A tyrosine on one of the target's helices sat in the middle of the binding site, with a tryptophan nearby and a stretch of aliphatic side chains to one side. The target was a GyrI-like domain-containing protein from Micrococcales, and the binder was a 70-residue minibinder with three helices. All structures and effects on binding here were computed, not measured, and could be mistaken.

Target sequence: MDEIRLMEVVEQPVAAVRARVPVEDLSRCIEQSLRTVLASVSARGARTAGPPFARYRAVAADAVDVEIGFPVDPVVEDSGEVISSTLPAARVVEAIHRGPYDHLAGAYAEIERWMFDHHLTPSEEMWEVYEAGPESDPDPNTWRTRIVWPTVALMLTERNPS

Starting binder: SEIRELLADFYALLEAEDFDEARERELRRRFERVQRRNPGDPIPIAVIAPIMVRVGSKRRKHRAREAARQ

Predicted structure:
Amino acid sequence: MDEIRLMEVVEQPVAAVRARVPVEDLSRCIEQSLRTVLASVSARGARTAGPPFARYRAVAADAVDVEIGFPVDPVVEDSGEVISSTLPAARVVEAIHRGPYDHLAGAYAEIERWMFDHHLTPSEEMWEVYEAGPESDPDPNTWRTRIVWPTVALMLTERNPS
Amino acid sequence: SEIRELLADFYALLEAEDFDEARERELRRRFERVQRRNPGDPIPIAVIAPIMVRVGSKRRKHRAREAARQ
């Protein structure tokens, strides 16, 4: 895994599908959502501005609340199930995992230790960016997954005291 | 499914008022076994592993609170 770092990210416009599904359906949901978003962006003559992402917003006992899509530039309007949304500006821990997905748990274990050592608290939500995956090359050793995890709690609850 | 059950059990640990470290260790061992039985499936990892990180943060806070009480 590449070096873990703490950084500031800027707000990123995305085109996405939001869904709340049982964990058993998540793989199909992600695949279908990416196809739906890509087709919608293409049909409007727009372009993706980067690789696809999956944002895990909330988890309950048997449901996962997920937002799945692509960065876009310029912003696109809502159309059907595809929404105009953003990945938030935040202070994040970022890590890049190279290789097959079944080794991804080790990447999260390293992030856990790193956050502990740097006195950082993980937020409830985080996202993964699939910079290289099966659609680019069938060899899993070429895959890259970027983990982006907002830290230093409560940025969303502390932003608008007036 | 065993992935759904594991997810539910980690979530219960995360939401509990107190923190059961022995339960956490058991759940982490179960996760390791689930991974070995399901090679190549990335999706349960993307869901369960982040919850495990949050559980570790909760353990850390619980230990700090107990140490301050001493």
């Amino acid at each position: 895994m590449d070096e873990i770092r703490l950084m500031e990210v800027v707000e990123q416009p995305v085109a996405a599908v939001r869904a709340r599904v049982p964990v058993e359906d998540l793989s199909r949901c992600i695949e279908q959502s990416l196809r739906t978003v890509l087709a919608s962006v293409s049909a409007r003559g727009a372009r993706t501005a980067g690789p696809p992402f999956a944002r895990y917003r909330a988890v309950a006992a048997d449901a996962v609340d997920v937002e799945i899509g692509f960065p876009v530039d310029p912003v696109v309007e809502d159309s059907g199930e595809v929404i105009s949304s953003t990945l938030p500006a935040a202070r994040v821990v970022e890590a890049i995992h190279r290789g097959p997905y079944d080794h991804l748990a080790g990447a999260y274990a390293e992030i856990e230790r790193w956050m502990f050592d740097h006195h950082l608290t993980p937020s409830e939500e985080m996202w993964e960016v699939y910079e290289a995956g099966p659609e680019s090359d069938p060899d899993p050793n070429t895959w890259r997954t970027r983990i982006v995890w907002p830290t230093v709690a409560l940025m969303l609850t502390e932003r608008n005291p007036s | 499914s065993e992935i759904r059950e594991l997810l539910a059990d980690f979530y219960a640990l995360l939401e509990a008022e107190d923190f059961d470290e022995a339960r956490e260790r058991e759940l982490r061992r179960r996760f390791e076994r689930v991974q070995r039985r399901n090679p190549g499936d990335p999706i349960p990892i993307a869901v369960i592993a982040p919850i495990m990180v949050r559980v570790g943060s909760k353990r850390r806070k619980h230990r700090a609170r107990e140490a301050a009480r001493q």

Each mutant was built on the best design so far, the incumbent, and compared with it. Changed residues always belonged to the binder, and the partners they touched to the target.

## Positions 28 and 49

The first mutant changed arginine 28 to tyrosine and alanine 49 to valine. Arg28 had formed a salt bridge with target Glu112, and Ala49 had rested on Tyr108. The pair was predicted to diminish binding greatly. No reliable bound structure emerged, so the lost charge and crowding by valine were only possible causes.

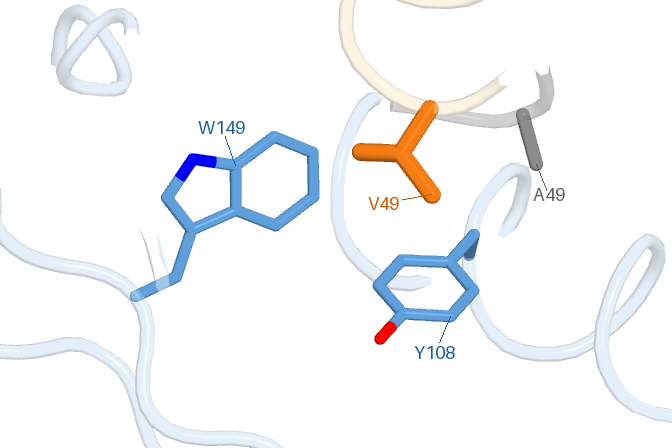
Alanine 49 to valine near target Tyr108 and Trp149, with the old side chain gray, the new one orange and target residues blue. The close-ups each come from a single predicted structure, whose polar contacts are dashed; some don't hold up in repeat predictions, and the text doesn't count them.

## Positions 3 and 45

Next came isoleucine 3 to alanine and isoleucine 45 to tyrosine. Ile3 had touched target Val23, while Ile45 had lain against Asp102, Leu104 and Ala105. This was a poorer predicted binder. Ala3 only grazed Val23, and Tyr45 traded Asp102 for Tyr108. Binder Leu7 and Pro42 also lost contacts, hinting that the helices had shifted.

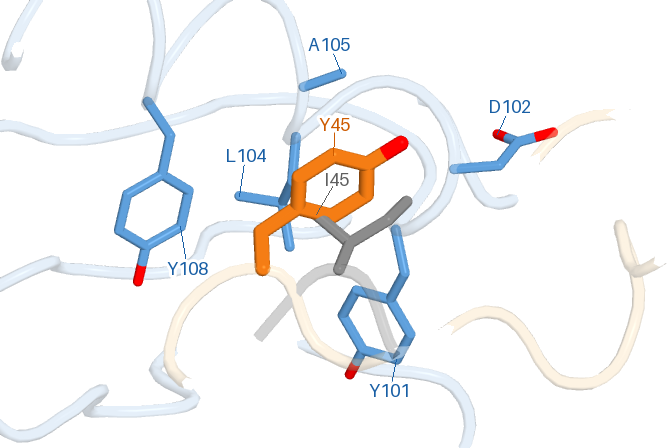
Isoleucine 45 to tyrosine beside target Asp102, Leu104, Ala105 and Tyr108.

## Positions 43 and 53

This mutant combined isoleucine 43 to leucine with valine 53 to isoleucine. Ile43 had met target Leu26 and Ser27, and Val53 had nestled among Tyr108, Glu112, Pro122 and Trp149. It was predicted to bind far more weakly. No trustworthy pose was found, though Val53's enclosed position may have left little tolerance for a different shape.

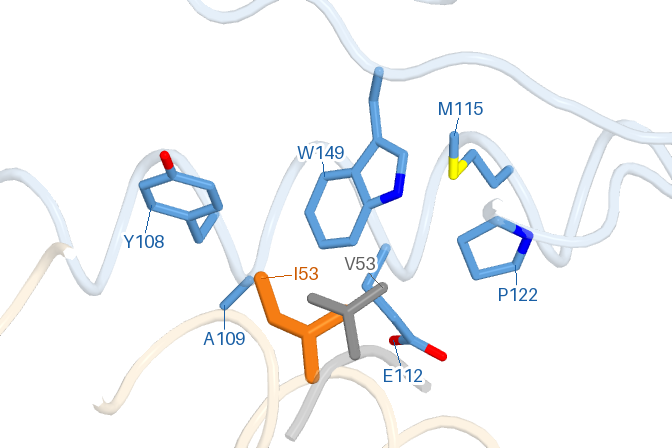
Valine 53 to isoleucine among target Tyr108, Glu112, Pro122 and Trp149.

## Positions 1 and 7

The changes were serine 1 to isoleucine and leucine 7 to lysine. Ser1 had hydrogen-bonded to target Glu24, and Leu7 had packed against Val59. Together they were predicted to diminish binding. Ile1 made no lasting contact, while Lys7 hydrogen-bonded to the backbone of Ala60, Ala61 and Ala63. Such bonds compete with water and may not have repaid the lost packing.

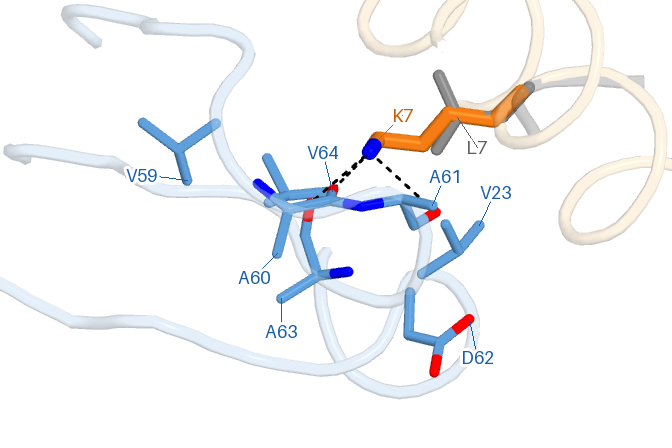
Leucine 7 to lysine near target Val59, Ala60, Ala61 and Ala63.

## Positions 3 and 44

Isoleucine 3 to leucine was paired with proline 44 to alanine. Ile3 had leaned on target Val23, whereas Pro44 had no regular partner. The mutant was a better predicted binder and became the incumbent. Neither new residue held a steady contact, and binder Ser1 let go of Glu24, so contacts did not explain the gain. Both replacements generally suit helices, which may have helped.

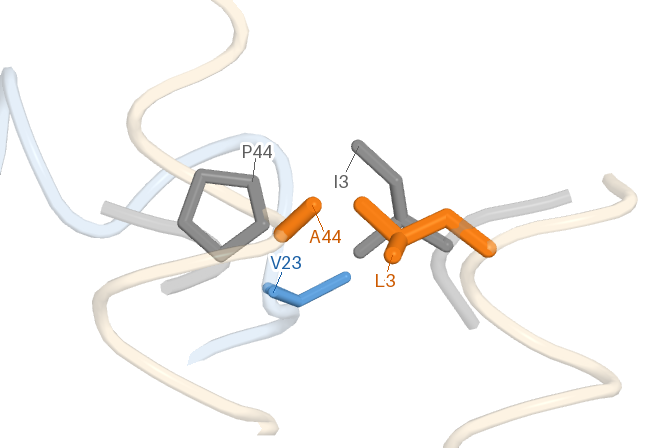
Isoleucine 3 to leucine and proline 44 to alanine, with target Val23.

## Positions 35 and 60

The next changes were glutamine 35 to isoleucine and arginine 60 to tryptophan. Gln35 had brushed target Asp102 and Ala105, while Arg60 had lain on Phe116 and hydrogen-bonded to the Leu120 backbone. Binding was predicted to be weaker. Ile35 had no steady partner, and Trp60 kept only Phe116, so its large ring apparently added nothing useful.

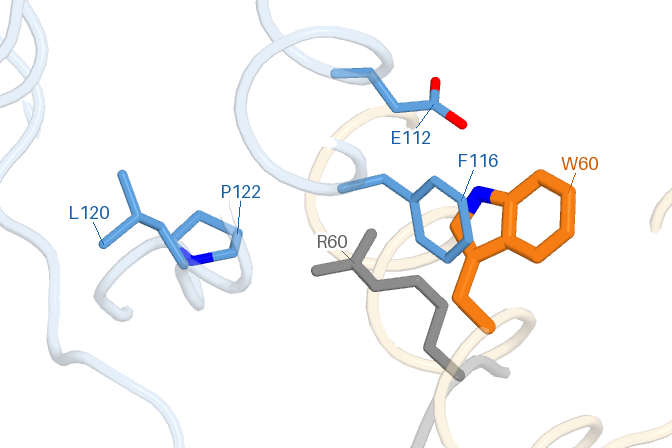
Arginine 60 to tryptophan near target Phe116 and Leu120.

## Positions 53 and 57

This mutant carried valine 53 to proline and serine 57 to alanine. Both old residues had touched target Pro122, and Val53 also Tyr108, Glu112 and Trp149. It was a much poorer predicted binder. Ala57 kept its contact, but Pro53 lost Tyr108. Proline lacks the amide hydrogen needed mid-helix, making it the likelier cause.

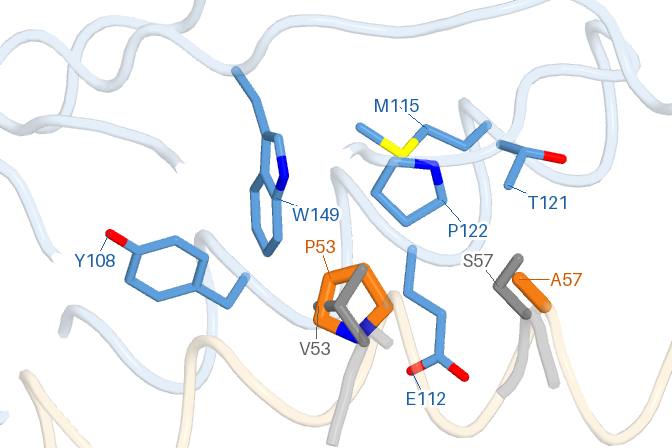
Valine 53 to proline and serine 57 to alanine near target Tyr108, Pro122 and Trp149.

## Positions 8 and 50

Alanine 8 to arginine came with proline 50 to alanine. Ala8 had touched target Ala61, and Pro50 had sat against Tyr108 and Trp149. The pair was predicted to boost binding, and both changes were carried forward. The new residues kept the same partners. Removing a proline may have regularized the third helix while leaving a small side chain against the rings.

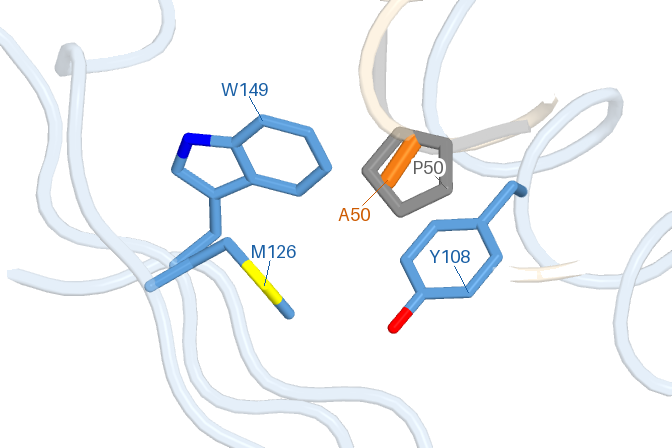
Proline 50 to alanine beside target Tyr108, Met126 and Trp149.

## Positions 31 and 56

Here the changes were phenylalanine 31 to glutamate and glycine 56 to asparagine. Phe31 had skimmed target Ala105, and Gly56 had skimmed Glu112. The mutant was predicted to bind much more weakly. Glu31 held no contact, while Asn56 pressed on Glu112, whose salt bridge passed from binder Arg28 to Arg60. Losing phenylalanine might also have loosened the binder's own core.

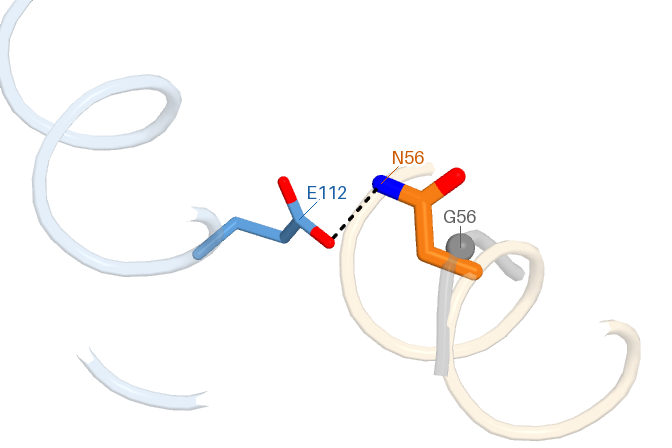
Glycine 56 to asparagine next to target Glu112.

## Positions 49 and 61

Alanine 49 to threonine accompanied lysine 61 to alanine. Ala49 had fitted against target Ala105 and Tyr108, and Lys61 had only grazed Thr121. These changes were predicted to diminish binding sharply. Thr49 kept both partners, and Ala61 had none. Like valine earlier, threonine branches beside the backbone and may have been too bulky here, though neither was tested alone.

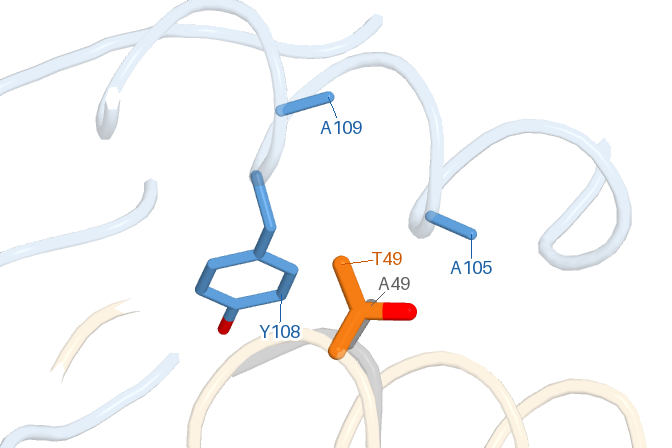
Alanine 49 to threonine against target Ala105, Tyr108 and Ala109.

## Positions 8 and 47

This mutant joined arginine 8 to alanine, a reversion, with valine 47 to phenylalanine. Arg8 had touched target Ala61, and Val47 had met Val23, Leu26 and Tyr56. It was predicted to bind more tightly and took over as incumbent. Ala8 retained Ala61, while Phe47 reached Leu26, Tyr56, Val59 and Val64. The ring probably filled this hydrophobic hollow better, and Arg8 appeared dispensable.

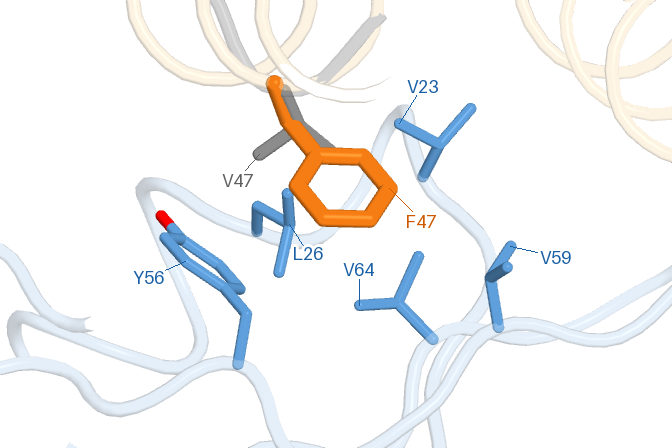
Valine 47 to phenylalanine among target Val23, Leu26, Tyr56, Val59 and Val64.

## Positions 1 and 42

Serine 1 to arginine was tried with proline 42 to methionine. Ser1 had again been hydrogen-bonding to target Glu24, and Pro42 had rested on Tyr101. The result was a poorer predicted binder. Arg1 scarcely reached Glu24, while Met42 kept Tyr101 and added Asp102. Proline often suits the start of a helix, so replacing this one may have been costly.

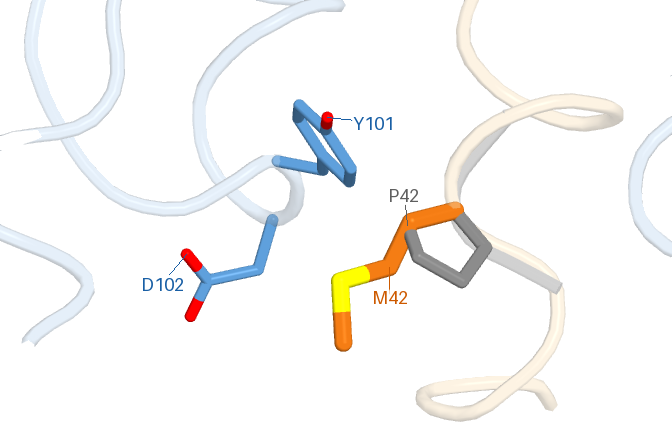
Proline 42 to methionine near target Tyr101 and Asp102.

## Positions 35 and 45

The changes were glutamine 35 to methionine and isoleucine 45 to tryptophan, both at residues that had only brushed target Ala105. They were predicted to diminish binding. The new side chains likewise just grazed Ala105, so the contacts offered no clear reason.

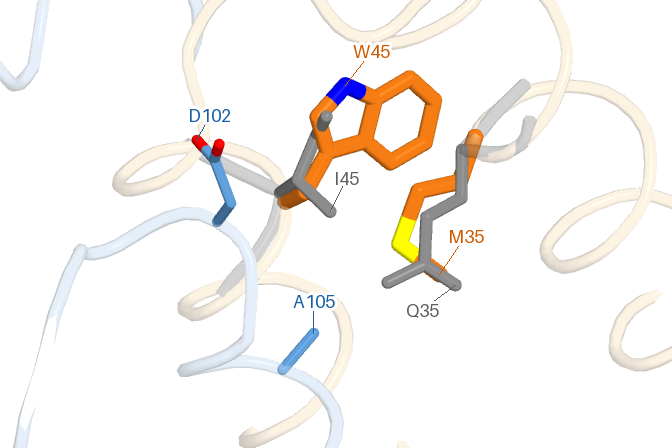
Glutamine 35 to methionine and isoleucine 45 to tryptophan near target Asp102 and Ala105.

## Positions 52 and 60

Methionine 52 to alanine went with arginine 60 to histidine. Met52 had grazed target Glu112, and Arg60 had engaged Phe116 and the Leu120 backbone. Predicted binding was about unchanged, and the incumbent stayed. Ala52 still grazed Glu112, and His60 kept Phe116 without the hydrogen bond, suggesting that this bond was not essential.

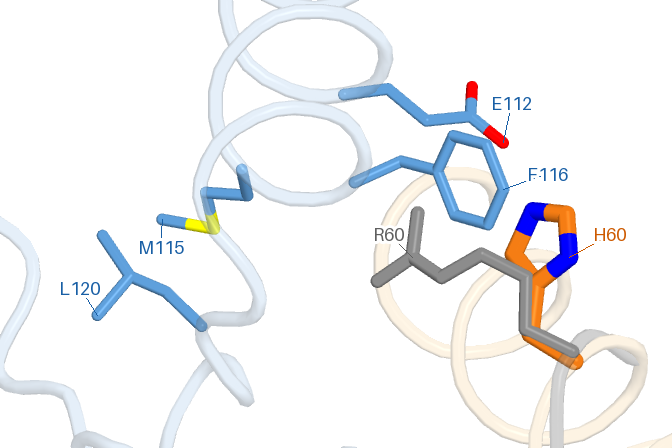
Arginine 60 to histidine near target Phe116 and Leu120.

## Positions 46 and 61

This mutant changed alanine 46 to leucine and lysine 61 to leucine. Ala46 had sat against target Leu104 and Tyr108, while Lys61 had brushed Thr121 and Leu154. It was a far poorer predicted binder. Leu46 added Tyr101 and Glu128, and Leu61 made only glancing contacts. Binder Ala8 and Tyr11 lost partners, so extra bulk at 46 may have displaced the binder.

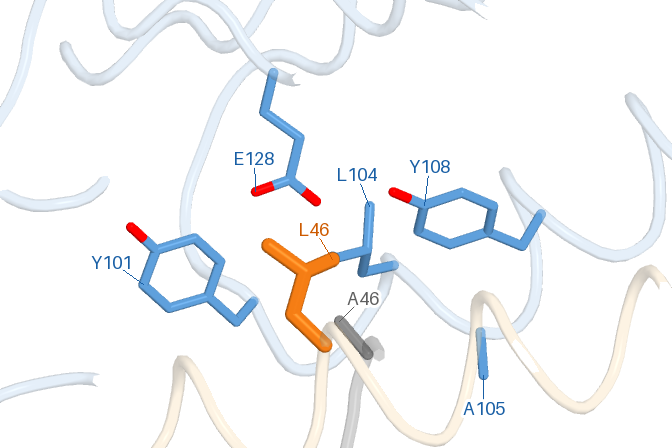
Alanine 46 to leucine among target Tyr101, Leu104, Tyr108 and Glu128.

## Positions 11 and 46

Tyrosine 11 to phenylalanine was combined with alanine 46 to arginine. Tyr11 had covered target Val59, Ala60 and Ala61, and Ala46 had touched Leu104 and Tyr108. The mutant was predicted to bind far more weakly. Phe11 traded Ala61 for Ala58. Arg46 formed a salt bridge with Glu128 and a hydrogen bond to Tyr130, but left Tyr108. Binder Leu7 and Phe47 lost Val59, again suggesting that a large residue at 46 disturbed the fit.

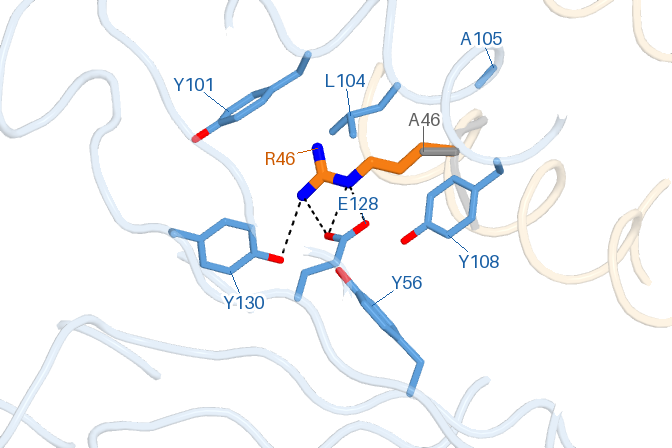
Alanine 46 to arginine near target Leu104, Tyr108, Glu128 and Tyr130.

## Positions 48 and 60

Isoleucine 48 to phenylalanine came with arginine 60 to tyrosine. Ile48 had skimmed target Val23, and Arg60 had contacted Phe116 and Leu120. The pair was predicted to diminish binding greatly. Phe48 packed against Val23, and Tyr60 kept Phe116 and hydrogen-bonded to His119. However, binder Ala46 lost Tyr108 and Ile51 lost Val59, so peripheral gains may have come at the center's expense.

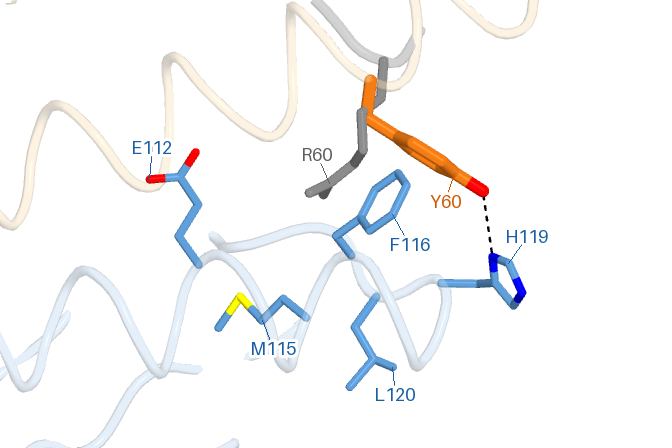
Arginine 60 to tyrosine near target Phe116, His119 and Leu120.

## What the target wanted

The best design kept four changes: isoleucine 3 to leucine, proline 44 to alanine, valine 47 to phenylalanine and proline 50 to alanine. It was predicted to bind far more tightly than the start.

Final binder: SELRELLADFYALLEAEDFDEARERELRRRFERVQRRNPGDPIAIAFIAAIMVRVGSKRRKHRAREAARQ

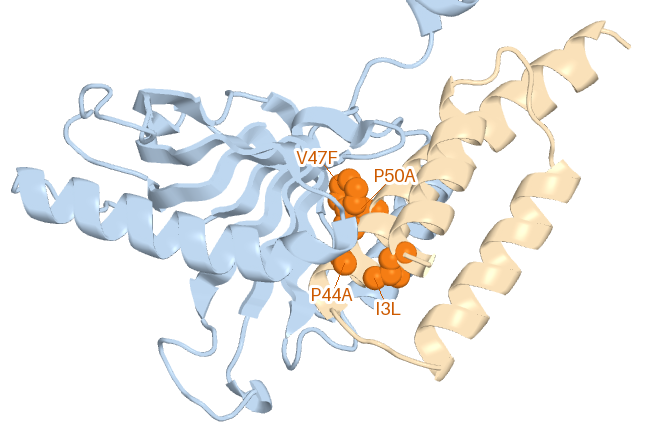
The whole final complex, with the target pale blue, the binder pale orange and side chains differing from the start as orange spheres.

Because changes came in pairs, lessons about single positions remained inferences. The predictions favored a third helix carrying the interface, with small residues at 46, 49 and 50 against target Tyr108, valine at 53 between Tyr108 and Trp149, and an aromatic ring at 47 in the hollow around Leu26, Tyr56 and Val64. At the edges, the best design kept binder Leu7 and Tyr11 on target Val59, Pro42 on Tyr101, and Arg28 and Arg59 paired with Glu112. Binder position 60, facing Phe116, appeared to accept arginine or histidine.

The predictions argued against bulk at 46 and 49, proline within the helix at 50 or 53, and large aromatics at 45 or 60. Above all, they favored a close fit around target Tyr108 over extra contacts that disturbed it.